# A nanobody against an Acinetobacter DUF7738 protein

The nanobody covers a run of strands and neighbouring loops on a DUF7738 domain-containing protein from Acinetobacter. This surface mixes hydrophobic and aromatic side chains with polar and charged ones.

Target, possibly one domain of the protein: MKKFIITALLAASTSSAFAIDHMLINGKKVTMEDSRSTLTQKLGKPSSTGKGYNEWKFGSTQVYAAYNQYGLQKLSAMTTGNTSSLVAVVNDKRIQLRKDTFNNVTSKLKRGCTDIQELRYADQYTFSTRIGAEGEYNAVFEAEGKTDPIYSITFTYEDAEYNQGCNY

Starting nanobody: DVQLVESGGGLVQAGGSLGLSCAASGTFHFFVYMGWYRQAPGKQREMVATSTRLGSTKYADSAKGRFTISRDNAKNTVYLQMNSLKPEDTAVYYCNYVSKLALSKPEEYWGQGTQVTVSS

Folding the sequences together gives this model.
């Protein structure tokens, strides 16, 4: 009798909110476990819809969701504004869009890969770290330089074609 | 697919002004760069002005002080205001957009070009 109760308590504890990496968008907790329908319930009607995606525009912040036959594959938030209230909680660390710098992100999260690409007129700094219960997807952060505030936070099942500066 | 549509080219007298625009349509993308390039007959394509997503701008030396780039991210549109035009500004002007999202490769898009002719 007591052994079944202990097993049930262990199963319940594995579903705690701290085990799930998420974004806070307009006060709504969104995760890679969301679907097209639950994202629509949380974020409202998309500003635009296309083949396999939805987009929401919240002032200067765009939110993009991409789907395939397996469900949500990418959830991205990007801004052109100087400020944003959008937060990601990744490995229990809070990362705020347009407030945390690239260096803040790498310092807080520690384990991951850094990729620096020289685009014609600016460098692009990308940090990725594995998230999910089995490391099955990535959290990705983008900035224009090491000391610049991040402009993009993405959760994605995509893996990088380039693996540079990895520290796992 | 992304399609870039340029407008605003034409014939103008030296010392005049002209405004170019370029709008993106089609599949949703995150553009990290929007810019203007030009190619005069017999010359290589050259950068005129660029703007990053966050509004950082760069200009060719030949454009500084005369041309102003701006962008409207809500409309995925980039503009080039050209003042004090000279005959040597005569060229086909191309808009160039670069998109990048997370771990995907950068994708580059070009317009078909718009002719600017500056007569003396």
């Amino acid at each position: 009798m007591k052994k079944f109760i202990i097993t049930a308590l262990l199963a319940a504890s594995t579903s705690s909110a701290f085990a799930i990496d998420h974004m806070l968008i307009n006060g709504k907790k969104v995760t890679m476990e969301d679907s097209r329908s639950t994202l629509t319930q949380k974020l409202g009607k998309p500003s635009s819809t296309g083949k396999g995606y939805n987009e929401w525009k919240f002032g200067s912040t765009q939110v993009y969701a991409a789907y395939n036959q397996y469900g949500l594959q990418k959830l991205s938030a990007m801004t052109t504004g100087n400020t944003s209230s959008l937060v990601a909680v990744v490995n229990d660390k809070r990362i705020q869009l347009r407030k945390d710098t690239f260096n803040n992100v790498t310092s807080k999260l520690k384990r991951g890969c850094t990729d620096i690409q020289e685009l014609r007129y600016a460098d692009q700094y990308t940090f990725s770290t594995r998230i999910g219960a089995e490391g099955e997807y990535n959290a990705v952060f983008e900035a224009e330089g090491k000391t610049d505030p991040i402009y993009s936070i993405t959760f994605t099942y995509e893996d990088a074609e380039y693996n540079q500066g990895c520290n796992y | 697919d992304v399609q870039l549509v340029e407008s605003g080219g034409g014939l103008v007298q030296a010392g005049g002004s002209l405004g170019l625009s370029c709008a993106a349509s089609g599949t949703f993308h995150f553009f990290v760069y929007m810019g203007w390039y030009r190619q005069a007959p017999g010359k290589q394509r050259e950068m005129v002005a660029t703007s990053t997503r966050l509004g950082s701008t760069k200009y060719a030396d030949s454009a500084k002080g005369r041309f102003t780039i701006s962008r409207d991210n809500a409309k995925n549109t980039v503009y080039l205001q050209m003042n004090s035009l000279k005959p040597e500004d005569t060229a086909v002007y191309y808009c160039n957009y670069v998109s990048k999202l997370a771990l995907s490769k950068p994708e580059e898009y070009w317009g078909q070009g718009t002719q600017v002719t500056v007569s003396s």

All structures and binding effects here are computed rather than measured, and may be mistaken. Numbering is sequential along each chain, not by an antibody scheme. Each mutant is built on and compared with the reference, the best design so far.

## 1. K58D

Would K58D, in CDR2, disrupt binding to the target?

Result: Yes, predicted binding is severely disrupted. The binder's K58 rests against target Y121, whereas the mutant cannot be placed reliably. Aspartate probably lacks the reach to cover the ring, and it also reverses the charge.

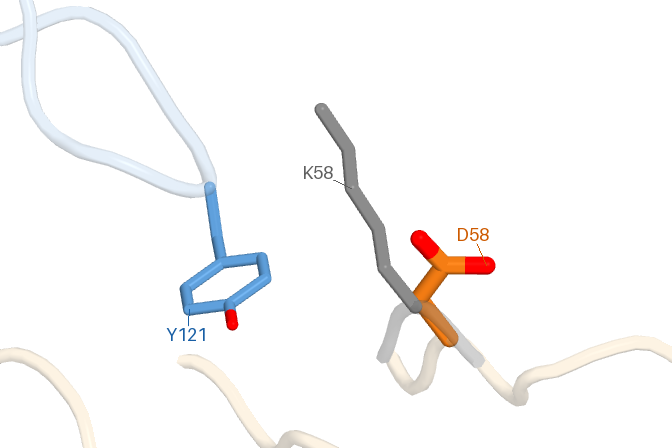
K58D beside target Y121, with the old side chain gray, the new one orange and the target blue. Here and below, any dashes link polar atoms that lie close in one sampled model; the text counts only contacts that most of the models share.

## 2. A102D

Is complex formation favoured or disfavoured by A102D, in CDR3?

Result: Strongly disfavoured in the prediction. Alanine sits against target V140 and T154, with its backbone hydrogen-bonded to E142. No dependable complex emerges with aspartate, which plausibly crowds this spot and repels the glutamate.

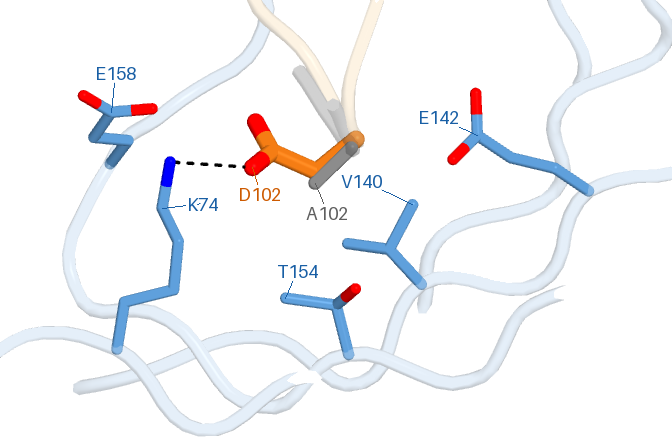
A102D with target V140, E142 and T154.

## 3. K105H

Does the CDR3 mutant K105H gain or lose affinity?

Result: It loses much of its predicted affinity. Lysine forms a salt bridge with target E161, and the mutant's binding position is uncertain. Histidine, shorter and mostly uncharged, is probably a poor partner for that carboxylate.

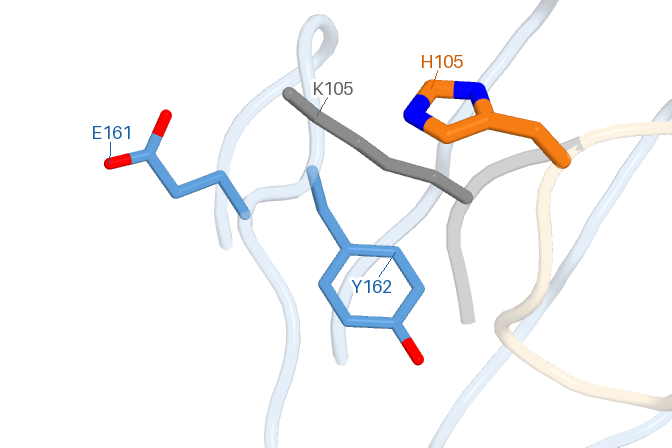
K105H with target E161 and Y162.

## 4. K58R and L103V

Would K58R in CDR2, with L103V in CDR3, disrupt binding?

Result: Yes, modelled binding is weaker. Arginine keeps the contact with target Y121 and adds a hydrogen bond to its backbone. Valine retains leucine's contacts with target V140 and E158 to A160 but misses N138, and the binder's K105 loses its salt bridge. A looser CDR3 may be the cost, though neither replacement is tested alone.

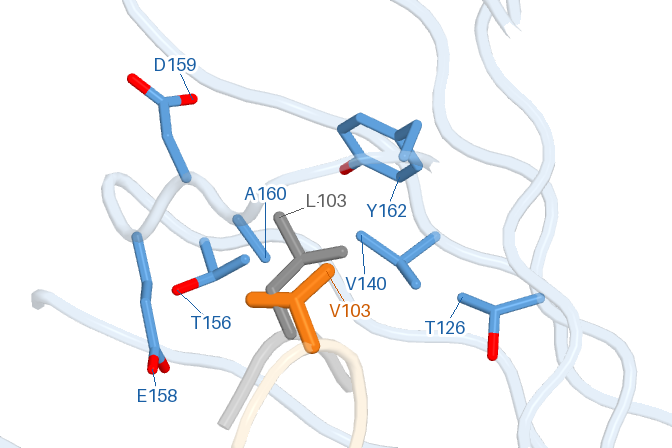
L103V with target V140, E158, D159 and A160.

## 5. A102T

Is complex formation favoured or disfavoured by A102T?

Result: Heavily disfavoured, by prediction. Alanine's fit against target V140 and T154 gives way to an unresolved binding position. Threonine is neutral yet fares as aspartate does, suggesting that room is short here.

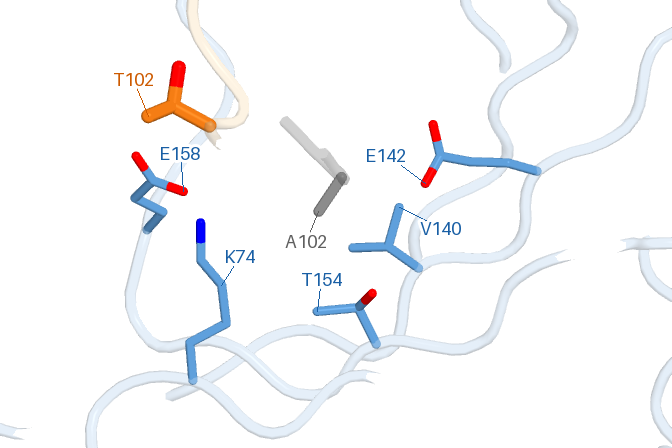
A102T, laid onto the reference's pose, with target V140, E142 and T154.

## 6. F28Y and L103P

Does F28Y in CDR1, with L103P, gain or lose affinity?

Result: A large loss is predicted, with no trustworthy placement of the binder. In the reference, F28 lies on target Y53, E55, Q62 and Y64, and L103 covers V140 and its neighbours. Tyrosine only adds a hydroxyl, while proline constrains the backbone and shortens the side chain, making it the likelier culprit.

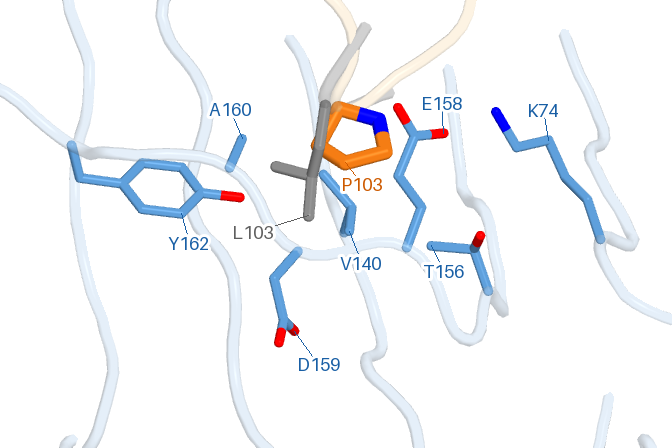
L103P with target V140, E158, D159 and A160.

## 7. P106Y

Would P106Y, in CDR3, disrupt binding?

Result: Yes, computed binding suffers badly. Proline nestles against target Q117 and L119, but the mutant has no convincing bound arrangement. Tyrosine may be too bulky, or the loop may need proline's rigidity.

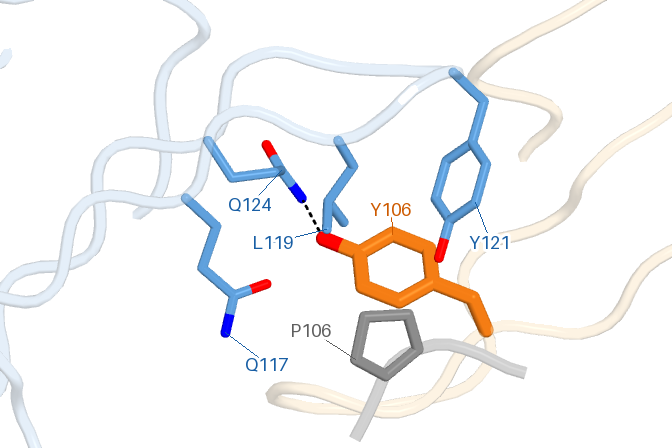
P106Y with target Q117, L119, Y121 and Q124.

## 8. F28Y and Y33F

Is complex formation favoured or disfavoured by F28Y and Y33F, both in CDR1?

Result: Neither; predicted formation is about the same. Y28 keeps target Y53 and Y64, hydrogen-bonding to the latter, but leaves E55 and Q62. F33 stays on target Y121 and A122 and trades L119 for R120. Both rings appear to tolerate a hydroxyl change, which adds to the suspicion on proline in mutant 6.

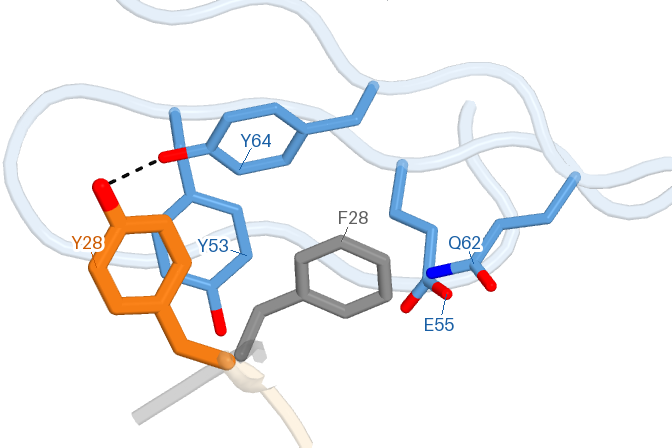
F28Y with target Y53, E55, Q62 and Y64.

## 9. F28S and A102G

Does F28S with A102G gain or lose affinity?

Result: Neither; modelled affinity is roughly conserved. Serine gives up the ring's contacts, though the binder's T27 now touches target Y53. Glycine loses target V140 and T154 but keeps the backbone hydrogen bond to E142. Position 28 thus seems dispensable, and smallness seems to be what counts at 102.

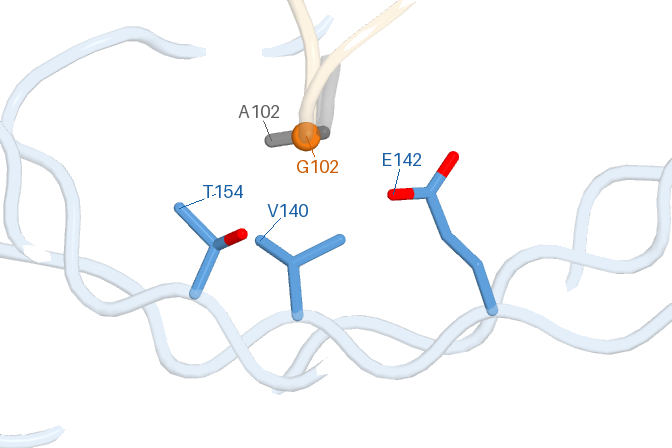
A102G with target V140, E142 and T154.

## 10. L54I

Would L54I, in CDR2, disrupt binding?

Result: No, it enhances predicted binding, and this mutant becomes the reference. Leucine touches target T80, R98, E144 and Y151, while isoleucine keeps only the last two. The binder's F28 also sheds contacts. These losses do not explain the gain, though a β-branched side chain might steady the loop.

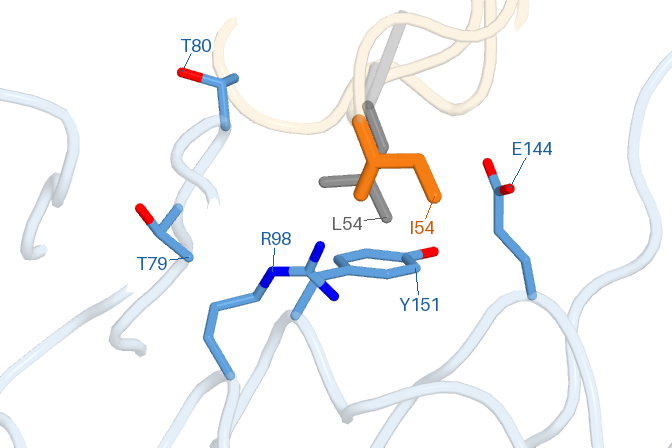
L54I with target T80, R98, E144 and Y151.

## 11. R53T

Is complex formation favoured or disfavoured by R53T, in CDR2?

Result: Favoured in the prediction, so R53T joins L54I in the reference. Arginine lies along target M78, T80 and Y151. Threonine keeps Y151 and hydrogen-bonds to target E144 through the backbone, while the binder's F28 regains contacts. Removing a flexible, charged side chain that has no salt bridge may help.

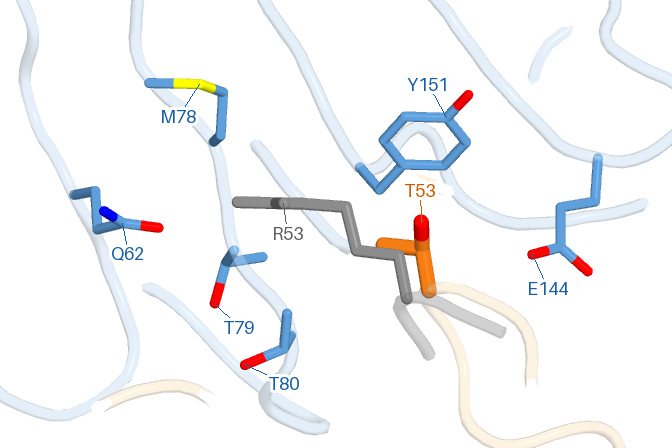
R53T with target M78, T80, E144 and Y151.

## 12. F30H and Y33V

Does F30H with Y33V, both in CDR1, gain or lose affinity?

Result: It gains predicted affinity, and both replacements enter the reference. F30 covers target M78 and Y151, whereas histidine only grazes M78. Position 33 shifts from target Y121 to A122. Meanwhile the binder's F31 settles onto target M78, L119 and Y151. The smaller side chains may make room for this ring, but their contributions cannot be separated.

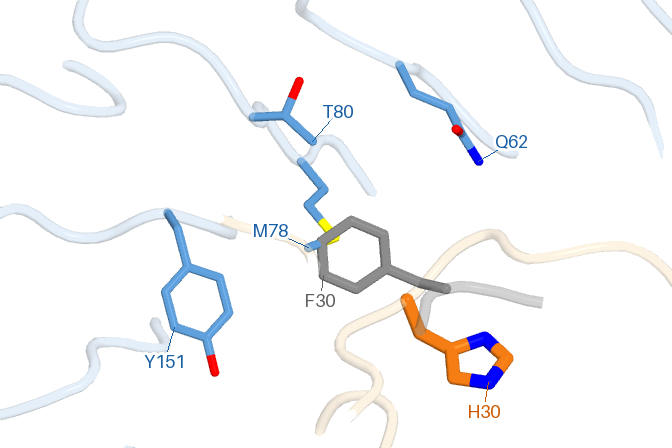
F30H with target Q62, M78, T80 and Y151.

## 13. L103I and S104T

Would L103I and S104T, both in CDR3, disrupt binding?

Result: Yes, expected binding falls sharply. Isoleucine keeps target V140, D159 and A160 but loses S128 and N138. Serine's hydrogen bond to target E158 fades to a faint touch with threonine. Adjacent β-branched residues may distort the loop, though either could be responsible.

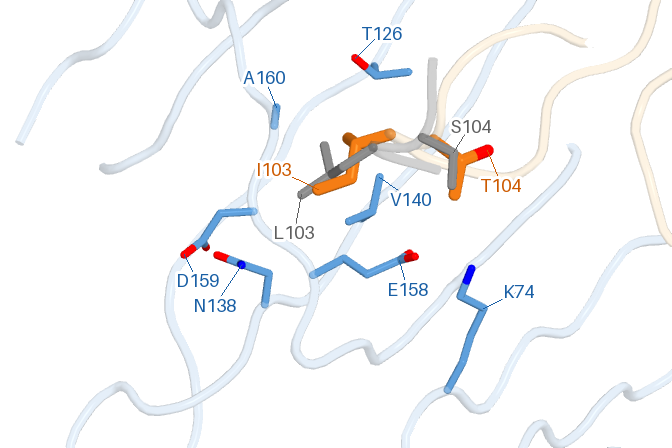
L103I and S104T with target N138, V140, E158, D159 and A160.

## 14. T53Y

Is complex formation favoured or disfavoured by T53Y?

Result: Neither; computed formation barely changes, and threonine stays. In the current reference it touches target M78, and tyrosine adds T79, T80 and Y151. However, the binder's F31 loses M78, L119 and Y151, so one ring's gain may cancel the other's loss.

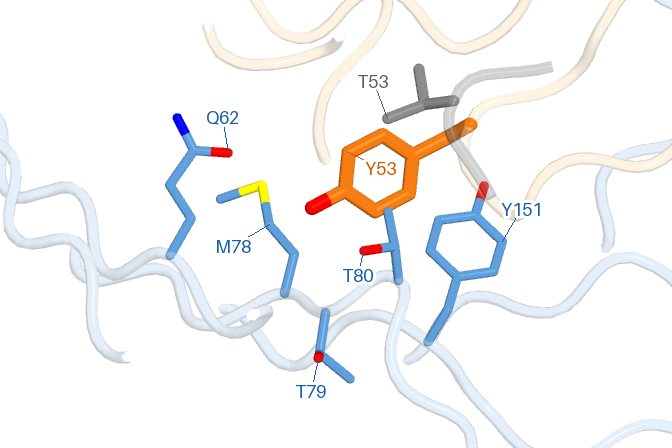
T53Y with target M78, T79, T80 and Y151.

## 15. S104H

Does S104H gain or lose affinity?

Result: Predicted affinity drops steeply. Histidine preserves serine's hydrogen bond to target E158 and adds one to E161. Yet the binder's L101 leaves target Y64 and K74, and L103 leaves S128. The larger side chain seems to win its new bond by displacing its neighbours.

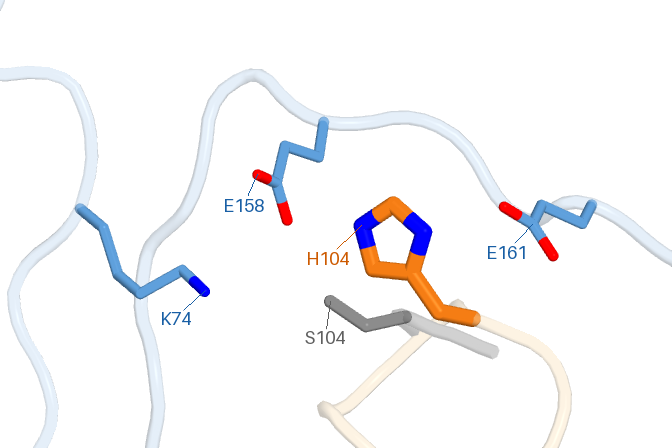
S104H with target K74, E158 and E161.

## 16. S104T and P106H

Would S104T with P106H disrupt binding?

Result: Yes, modelled binding is greatly weakened. Threonine abandons target E158 for contacts including D115, Q117 and E161. Histidine keeps target L119 and exchanges Q117 for a hydrogen bond to Q124, while the binder's T50 loses Y121. This suggests a less favourable seating, for which neither replacement can be singled out.

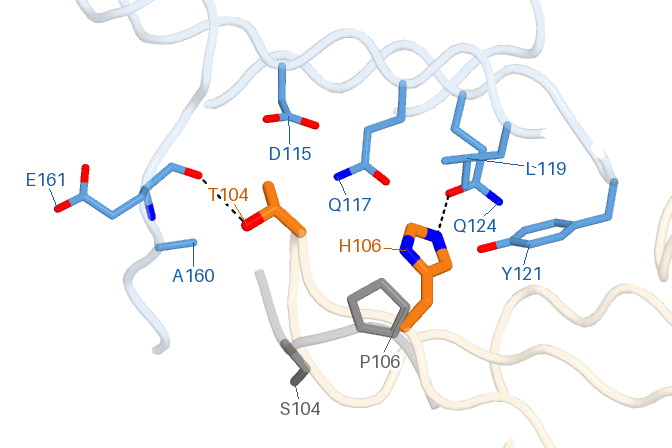
S104T and P106H, with the old binder laid onto the new pose, near target D115, Q117, L119, Q124 and E161.

## 17. I54V and S104K

Is complex formation favoured or disfavoured by I54V with S104K?

Result: Strongly disfavoured, as computed. Valine keeps isoleucine's contacts with target E144 and Y151. Lysine swaps serine's bond to target E158 for a salt bridge with E161, while the binder's K100 loses its hydrogen bonds to Q124. The disturbed CDR3 points toward S104K, without clearing valine.

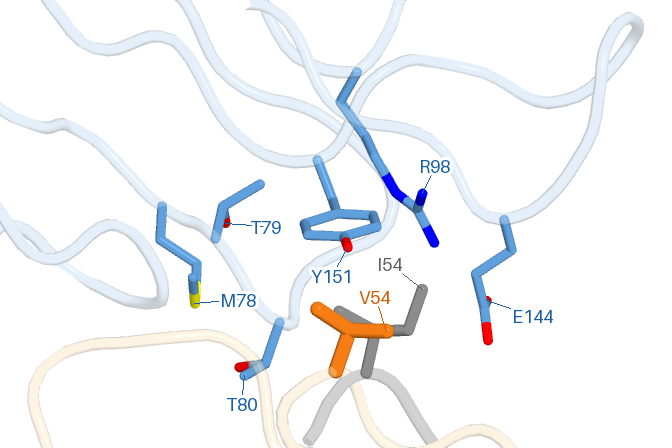
I54V with target E144 and Y151.

## 18. I54S

Does I54S gain or lose affinity?

Result: It loses heavily in predicted affinity. Serine hydrogen-bonds to target E144 but gives up isoleucine's packing on E144 and Y151. The binder's F31 and T50 also lose target M78 and Y121, respectively. A polar bond apparently cannot replace hydrophobic bulk here.

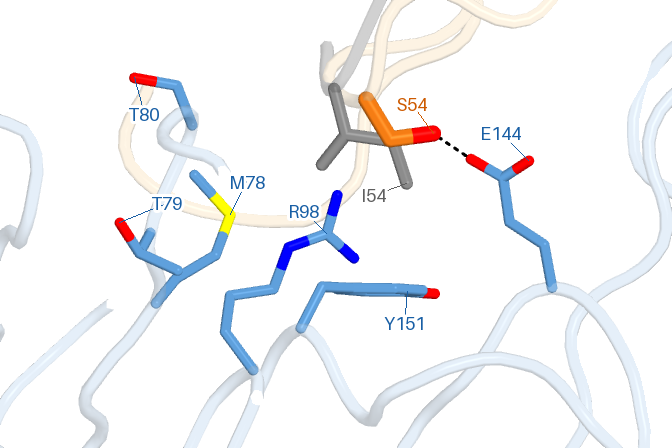
I54S with target E144 and Y151.

## The final design

The best design is mutant 12, which carries F30H, Y33V, R53T and L54I. It is predicted to bind far better than the starting nanobody, with a confidently modelled interface.

Final nanobody: DVQLVESGGGLVQAGGSLGLSCAASGTFHHFVVMGWYRQAPGKQREMVATSTTIGSTKYADSAKGRFTISRDNAKNTVYLQMNSLKPEDTAVYYCNYVSKLALSKPEEYWGQGTQVTVSS

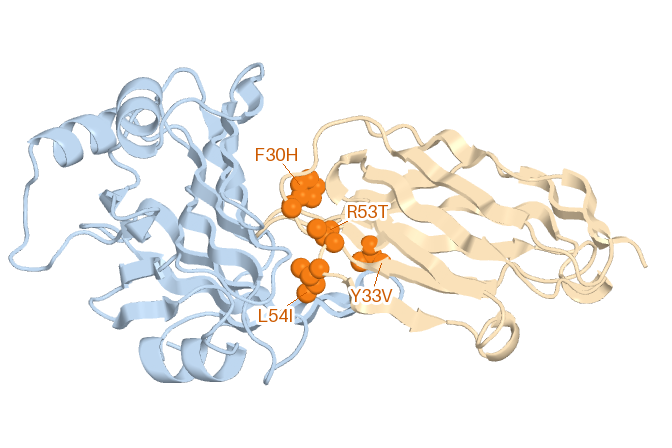
The final complex, with the target pale blue, the binder pale orange and the side chains that differ from the start as orange spheres.

## What this target wants from a binder

The predictions favour leaving CDR3 as it starts. Binder position 102 needs a tiny side chain, alanine or perhaps glycine, with its backbone bonded to target E142. Leucine suits 103 over target V140, serine suits 104 beside E158, lysine suits 105 opposite E161, and proline suits 106 against Q117 and L119. The binder's K100, L101 and E108 also contact the target, but are untested.

In CDR2, the models favour hydrophobic isoleucine at 54 against target E144 and Y151, a neutral threonine or tyrosine at 53, and a long, positive side chain at 58 on target Y121. In CDR1, they favour H30 and V33 together, with F31 covering target M78, L119 and Y151. Position 28 appears permissive.

The predictions argue against aspartate at 58, serine at 54, anything larger than alanine at 102, enlarging 104, and giving up K105 or P106. An added hydrogen bond or salt bridge appears to be worth little when it unseats the surrounding residues.